# Editing an antibody Fv against a glutaredoxin domain-containing protein

A loop aspartate marked the site on the target, a glutaredoxin domain-containing protein, where it paired with arginines from the starting antibody's CDR-H3. All structures and outcomes here were predicted by a model, not measured, and real binding may differ.

Target: MTEITSITDWKKNIMDSNFLLLITKESCEDCREVERYLENHDYRIDEYDIKKINLDNLESKKLIESMEWIKIEVDYVPFWSLIIDSIRVKSIKGNIELVKEIL

Starting Fv: VH: EVQLVQSGAEVKKPGASVKVSCKASGYNFIDHDIHWVRQAPGQGLEWIGYIDPENGGTTYARKFQGRVTMTADTSTSTVYMELSSLRSEDTAVYYCARERLILKGVLLYWGQGTLVTVSS VL: DVQVTQSPSSLSASVGDRVTITCRSSQSLLDEFGKNKLSWYLHKPGKAPQLLIYEATNRLSGVPDRFSGSGSGTDFTLTISSLQPEDFATYYCQQGYDDPLTFGQGTKVEIK

Backbone model:
Amino acid sequence: MTEITSITDWKKNIMDSNFLLLITKESCEDCREVERYLENHDYRIDEYDIKKINLDNLESKKLIESMEWIKIEVDYVPFWSLIIDSIRVKSIKGNIELVKEIL
Amino acid sequence: EVQLVQSGAEVKKPGASVKVSCKASGYNFIDHDIHWVRQAPGQGLEWIGYIDPENGGTTYARKFQGRVTMTADTSTSTVYMELSSLRSEDTAVYYCARERLILKGVLLYWGQGTLVTVSS
Amino acid sequence: DVQVTQSPSSLSASVGDRVTITCRSSQSLLDEFGKNKLSWYLHKPGKAPQLLIYEATNRLSGVPDRFSGSGSGTDFTLTISSLQPEDFATYYCQQGYDDPLTFGQGTKVEIK
Repeated sequence: MTEITSITDWKKNIMDSNFLLLITKESCEDCREVERYLENHDYRIDEYDIKKINLDNLESKKLIESMEWIKIEVDYVPFWSLIIDSIRVKSIKGNIELVKEIL
Repeated sequence: EVQLVQSGAEVKKPGASVKVSCKASGYNFIDHDIHWVRQAPGQGLEWIGYIDPENGGTTYARKFQGRVTMTADTSTSTVYMELSSLRSEDTAVYYCARERLILKGVLLYWGQGTLVTVSS
Repeated sequence: DVQVTQSPSSLSASVGDRVTITCRSSQSLLDEFGKNKLSWYLHKPGKAPQLLIYEATNRLSGVPDRFSGSGSGTDFTLTISSLQPEDFATYYCQQGYDDPLTFGQGTKVEIK
């Protein structure tokens, strides 16, 4: 699973592909369950690859601070956003069962 | 929905201690620091400290150091603030408040408040 | 410790008035990412404080657009562009730059 850790990587990924963004924390048990599920499903759901931002990764701190929407919208993990044509089109919080609601 | 529900009002004598509870629901308890803030009659908001429920780590305002103890019980999703050696100037409404996940130092969700009255 | 000081301590205004409250910090609240760690709260008797503005200028979702925050560094302003009857409250600025978190002394807004 691709982890996005920099503003440069973010810009490349949203320009080059449509994907499901997964936002996680290290202490999050539900996030670990989601990642175990994704390992068994090639890190894909429907036609979308999964790409991750880990809120506890110190290398990602500048990225997270640059993304105003993350700071205000992400108040629960796991958190999902569908990225289509460089735009965040839908978001939802929760486990795997809920992600289909934004597809 | 995120909720913080505090224990009921308390009446205490000078020199006693008080322990106020704050039960959290609607989110992952260990992911957010819980702050305590009070307001004495006719006065502004005063920050007391916070606890990190993940590891039990605390930071207290200098004024309260040595008199306040904060604890967290992850099995009940409850934090406690105990204030000892009470004085009449400790009469106040005590609030717990939850920090945002990413926005540190920003207090969005608050408990309903607990009136603590210290009188002889 | 970082101190924040509000002005005025109280004011009286009529519905429809423009209200301005200032907050001055003893040191810059601008962090390494260019964000001012200042929040504004509304507090009514018998209710918990309510967050209005975070990072000096960002209005919380659901807060009416008559509330706006401005300023940077040490000098900050909360503006209510057209005061409404429900805006009677005490307003607090709060710095979140460094521990201990500190609140201004409050500004009581009374409706004439």

Numbering is sequential along each chain. Antibody residues carry VH or VL, and all others belong to the target. Beside the aspartate, D75, VH L101 and VH I102 covered a hydrophobic patch around L55 and V74, while VL faced charged helical residues from K61 to K71. Each step edited the best design so far, called the parent sequence.

## Step 1: VH D31M and VL N58K

VH D31M with VL N58K greatly reduced predicted binding. VH D31 had lain against K25 and hydrogen-bonded to S27, while VL N58 had hydrogen-bonded to E68. The variant could not be placed reliably, so the cause remained open.

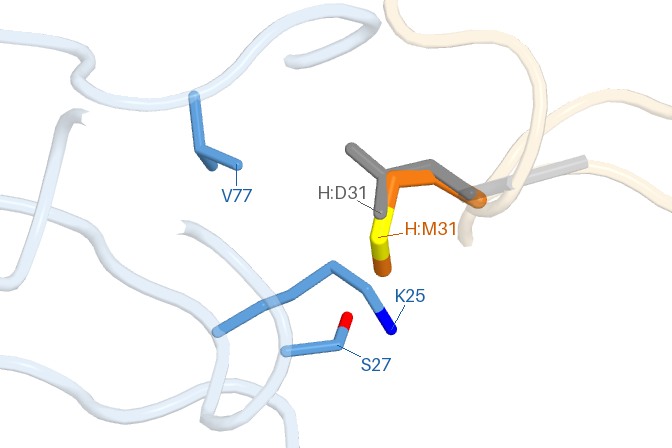
VH D31M is overlaid on the parent's pose near K25, S27 and V77, with the old side chain gray, the new one orange and target residues blue. In every panel, a dashed line is a polar contact in that particular model; the description keeps to bonds found in a majority of the models.

## Step 2: VL Y54L and VL N58Y

VL Y54L and VL N58Y improved predicted binding, and both were kept. Framework residue VL 54 now only grazed I72, while VL 58 exchanged its hydrogen bond to E68 for packing against I72. The new ring may have taken over covering that hydrophobic side chain.

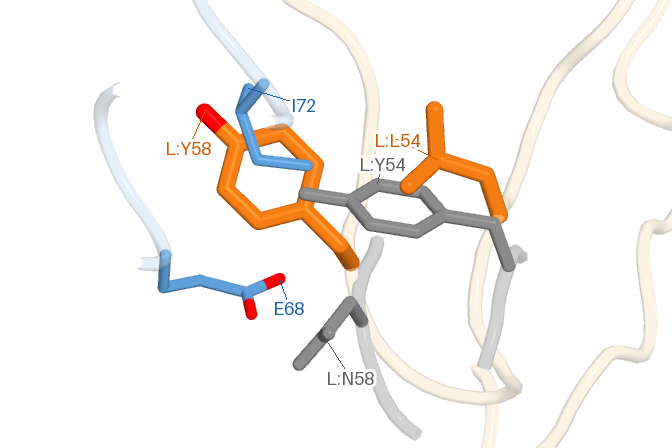
VL Y54L and VL N58Y are shown with E68 and I72.

## Step 3: VL E32D and VL F33D

The variant with VL E32D and VL F33D scored below the parent sequence. VL 32 lost its faint contact with K61. VL F33 had rested on K61 and E65; the aspartate formed a salt bridge with K71 but sat near negative E65. Repulsion and lost packing probably outweighed the bridge.

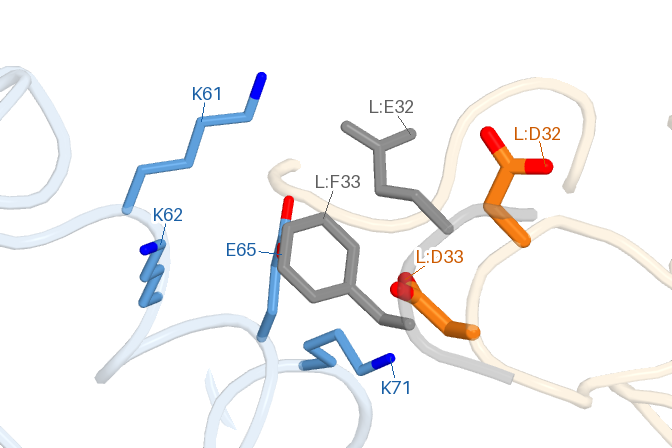
VL E32D and VL F33D appear with K61, K62, E65 and K71.

## Step 4: VH L101W and VL L54Y

With VH L101W and VL L54Y, predicted affinity fell sharply. VH L101 had nestled among K25, L55, V74, D75 and Y76, and VL L54 had brushed I72. No dependable pose emerged. Tryptophan may have been too bulky, though its effect was not isolated.

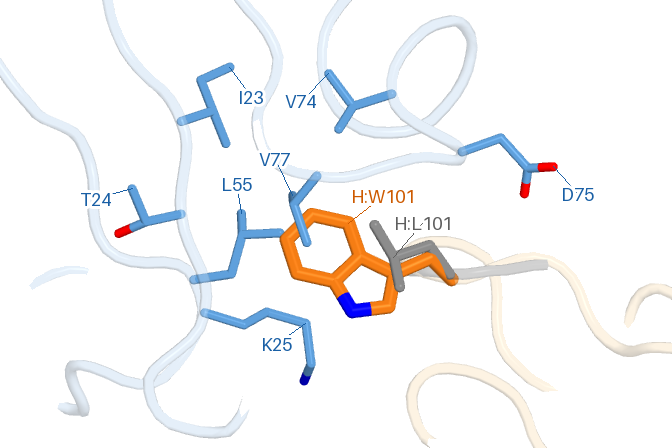
VH L101W is overlaid on the parent's pose among K25, L55, V74 and D75.

## Step 5: VL L54V

VL L54V alone was superior by the score and entered the parent sequence. Valine, like leucine, hardly reached I72, so direct contact did not explain the gain. VL Y58 added packing against E68, perhaps given room by its smaller neighbour, although VL K35 came near the similarly charged K71.

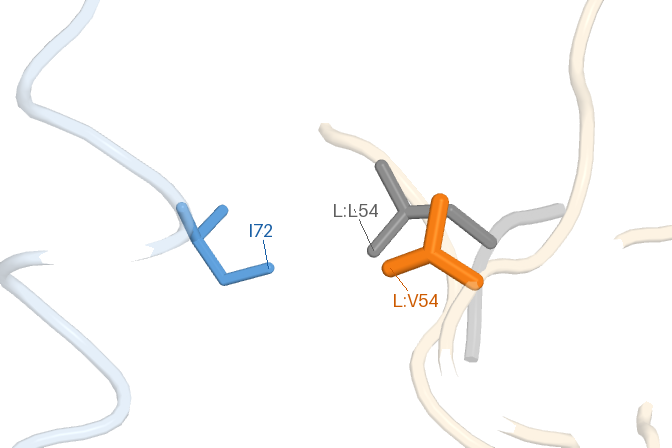
VL L54V is shown beside I72.

## Step 6: VH E54D, VH L108G and VL F33Y

Together, VH E54D, VH L108G and VL F33Y raised predicted affinity, and all were carried forward. VH 54 still only skimmed S27, and VH 108 had no stable target contact before or after. VL Y33 kept the packing against K61 and E65, but not K62. Elsewhere, VH R100 regained packing and a salt bridge with D75, possibly because glycine let CDR-H3 adjust. No single edit could be credited.

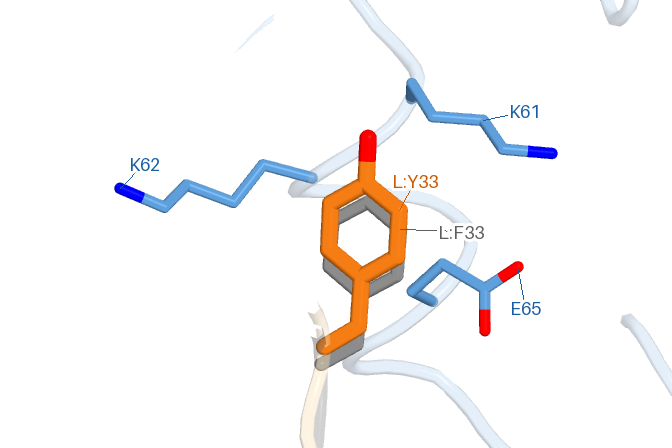
VL F33Y is shown with K61, K62 and E65.

## Step 7: VH L101V and VH I102L

VH L101V with VH I102L scored far below the parent sequence. Both original residues had contacted L55 and V74, with VH I102 also reaching I70 and K71. The model found no trustworthy pose, suggesting that shape mattered here as well as hydrophobicity.

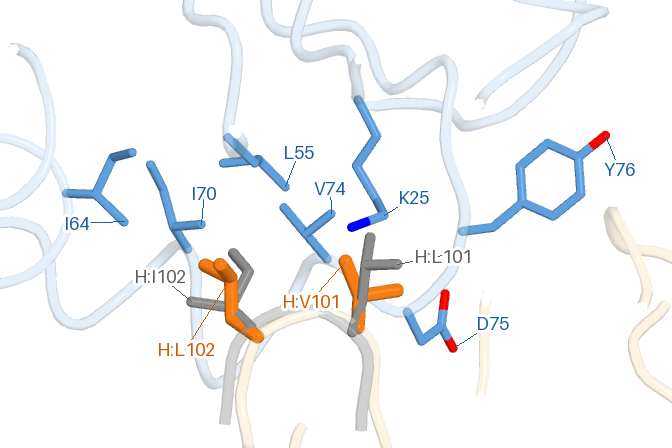
VH L101V and VH I102L appear among L55, I70, V74, D75 and Y76.

## Step 8: VL Y33D and VL V54Y

After VL Y33D and VL V54Y, predicted binding was much reduced. The edits replaced the ring against K61 and E65 with an acid and restored bulk near I72. Either could have hurt, but the complex was too uncertain to show new contacts.

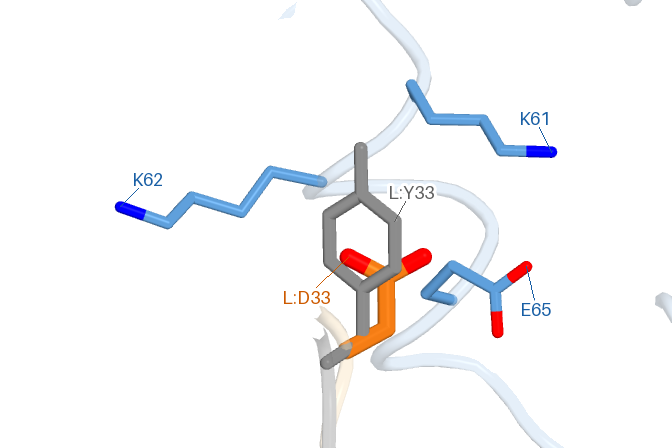
VL Y33D is overlaid on the parent's pose beside K61, K62 and E65.

## Step 9: VH Y27L and VH H32N

VH Y27L with VH H32N was inferior by the score. VH 27 stayed in marginal contact with Y76, while VH 32 lost its packing against D75. New contact between VH N28 and Y76 apparently did not compensate.

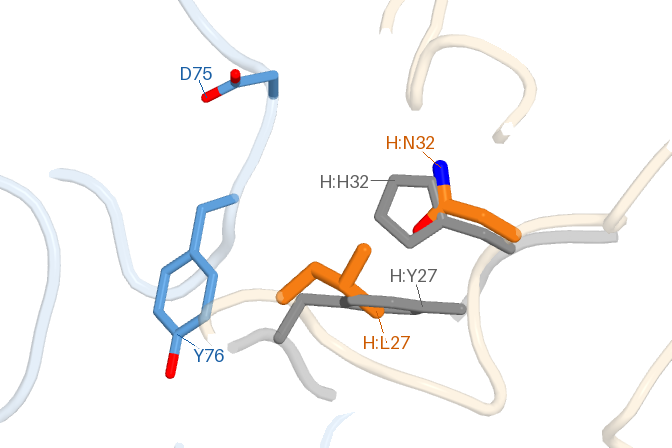
VH Y27L and VH H32N are shown with D75 and Y76.

## Step 10: VH Y27G and VL Y33I

VH Y27G and VL Y33I lowered predicted affinity. VH 27 still scarcely met Y76, which VH N28 now contacted. VL I33 held E65 but lost K61, suggesting that isoleucine could not span them as the ring had. VL D31 also left the like charge of E65, without rescuing the variant.

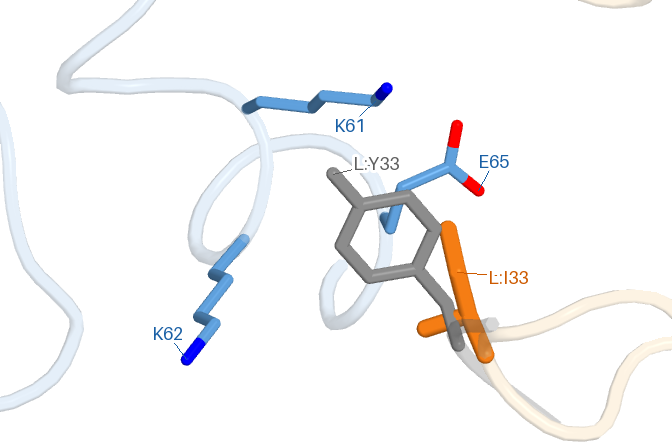
VL Y33I appears with K61, K62 and E65.

## Step 11: VH Y27L, VH D31N and VL Y33D

Combining VH Y27L, VH D31N and VL Y33D strongly reduced predicted binding. VH L27 lost touch with Y76, and VH N31 hydrogen-bonded to the S27 backbone but left K25. VL D33 lost K61 and set its charge against E65, a likely penalty. VH L101 also came away from L55, although VH N28 gained packing against Y76 and V77.

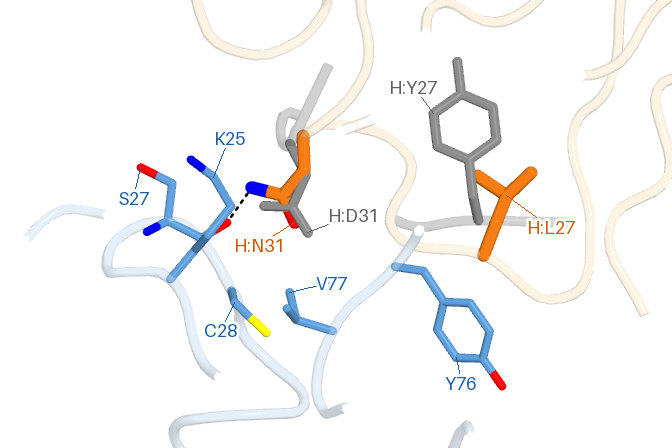
VH D31N and VH Y27L are shown with K25, S27 and Y76.

## Step 12: VH R100N and VL Y33D

With VH R100N and VL Y33D, predicted affinity fell steeply. Asparagine kept the hydrogen bond to the I72 backbone but lost the one to K71, along with arginine's packing and salt bridge at D75. VH L101 lost L55, Y76 and its backbone bond to D75, while VH R98 and VH Y109 gained hydrogen bonds to D75. Arginine's length and charge may have braced the loop, though VL D33 again sat unfavorably near E65.

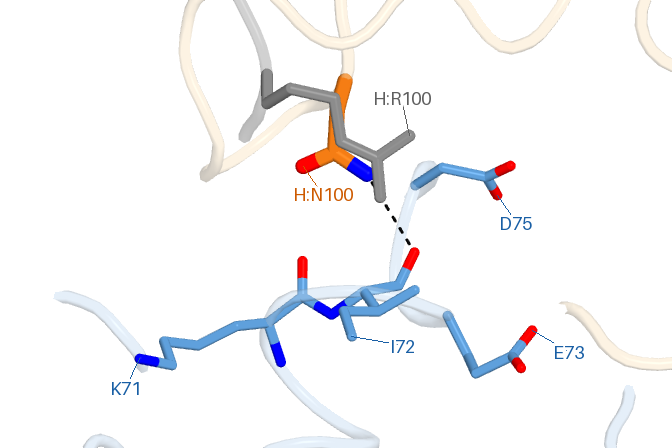
VH R100N appears with K71, I72, E73 and D75.

## Step 13: VH Y27F and VH L101F

VH Y27F with VH L101F was far inferior by the score. VH Y27 had only grazed Y76, whereas VH L101 had been closely surrounded. Crowding by the ring at VH 101 was plausible, but there was no reliable pose to confirm it.

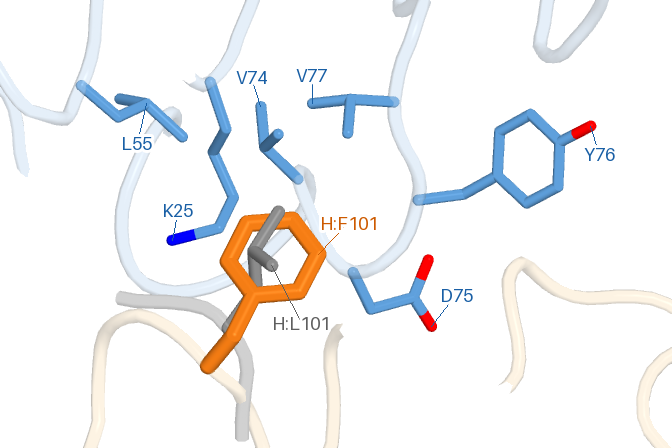
VH L101F is shown among K25, L55, V74, D75 and Y76.

## Step 14: VH I30S and VH D31T

VH I30S and VH D31T scored above the parent sequence and were retained. VH 30 traded packing against S27 for a hydrogen bond from its own backbone. VH T31 left K25 and S27 to lie against C28 and V77, nonpolar neighbours that may suit threonine's methyl group. VH H32 gained a hydrogen bond to the D75 backbone, VH N28 met D30, and VH D54 settled against S27.

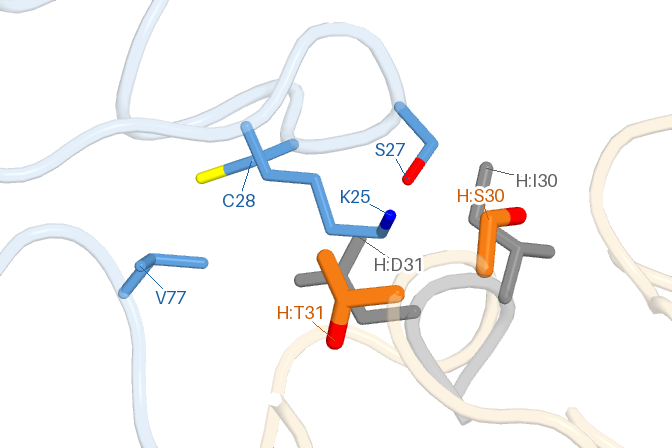
VH I30S and VH D31T appear with K25, S27, C28 and V77.

## Step 15: VH H32D and VL Y33H

VH H32D and VL Y33H reduced predicted binding by a large margin. VH 32 lost its hydrogen bond to the backbone of D75, whose charge may have repelled the new acid. VL H33 touched E65 but no longer K61.

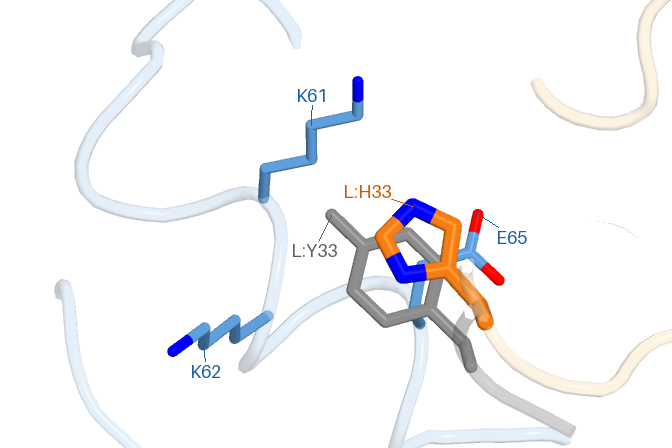
VL Y33H is shown with K61, K62 and E65.

## The resulting design

The best design came from step 14 and scored far above the start, with a confidently modelled interface. It carried I30S, D31T, E54D and L108G in VH, and F33Y, Y54V and N58Y in VL.

Final Fv: VH: EVQLVQSGAEVKKPGASVKVSCKASGYNFSTHDIHWVRQAPGQGLEWIGYIDPDNGGTTYARKFQGRVTMTADTSTSTVYMELSSLRSEDTAVYYCARERLILKGVLGYWGQGTLVTVSS VL: DVQVTQSPSSLSASVGDRVTITCRSSQSLLDEYGKNKLSWYLHKPGKAPQLLIVEATYRLSGVPDRFSGSGSGTDFTLTISSLQPEDFATYYCQQGYDDPLTFGQGTKVEIK

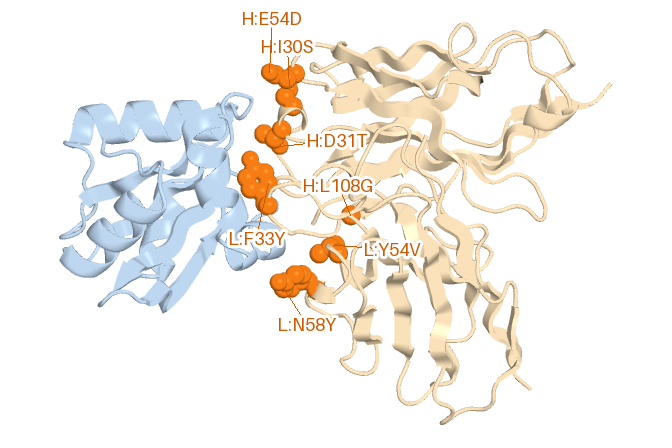
The whole final complex is shown with the target pale blue, the Fv pale orange and side chains that differ from the start as orange spheres.

## What this target wants from a binder

The predictions favored an interface centred on D75, with salt bridges from VH R98 and VH R100 and a hydrogen bond from VH H32 to its backbone. They favored leucine at VH 101 and isoleucine at VH 102 on the hydrophobic patch, and small neutral residues at VH 30 and VH 31 near S27 and C28. In VL, the preferred arrangement had tyrosine at 33 spanning K61 and E65, tyrosine at 58 over E68 and I72, and a compact valine at 54. VL K35 and VL E55 supplied opposite charges for E68 and K71.

The model disfavored variants that resized VH L101, replaced VH R100 or VH H32, or put aspartate, isoleucine or histidine at VL 33. Only VL L54V was tested alone, so the other preferences were inferred from combined edits and modelled contacts.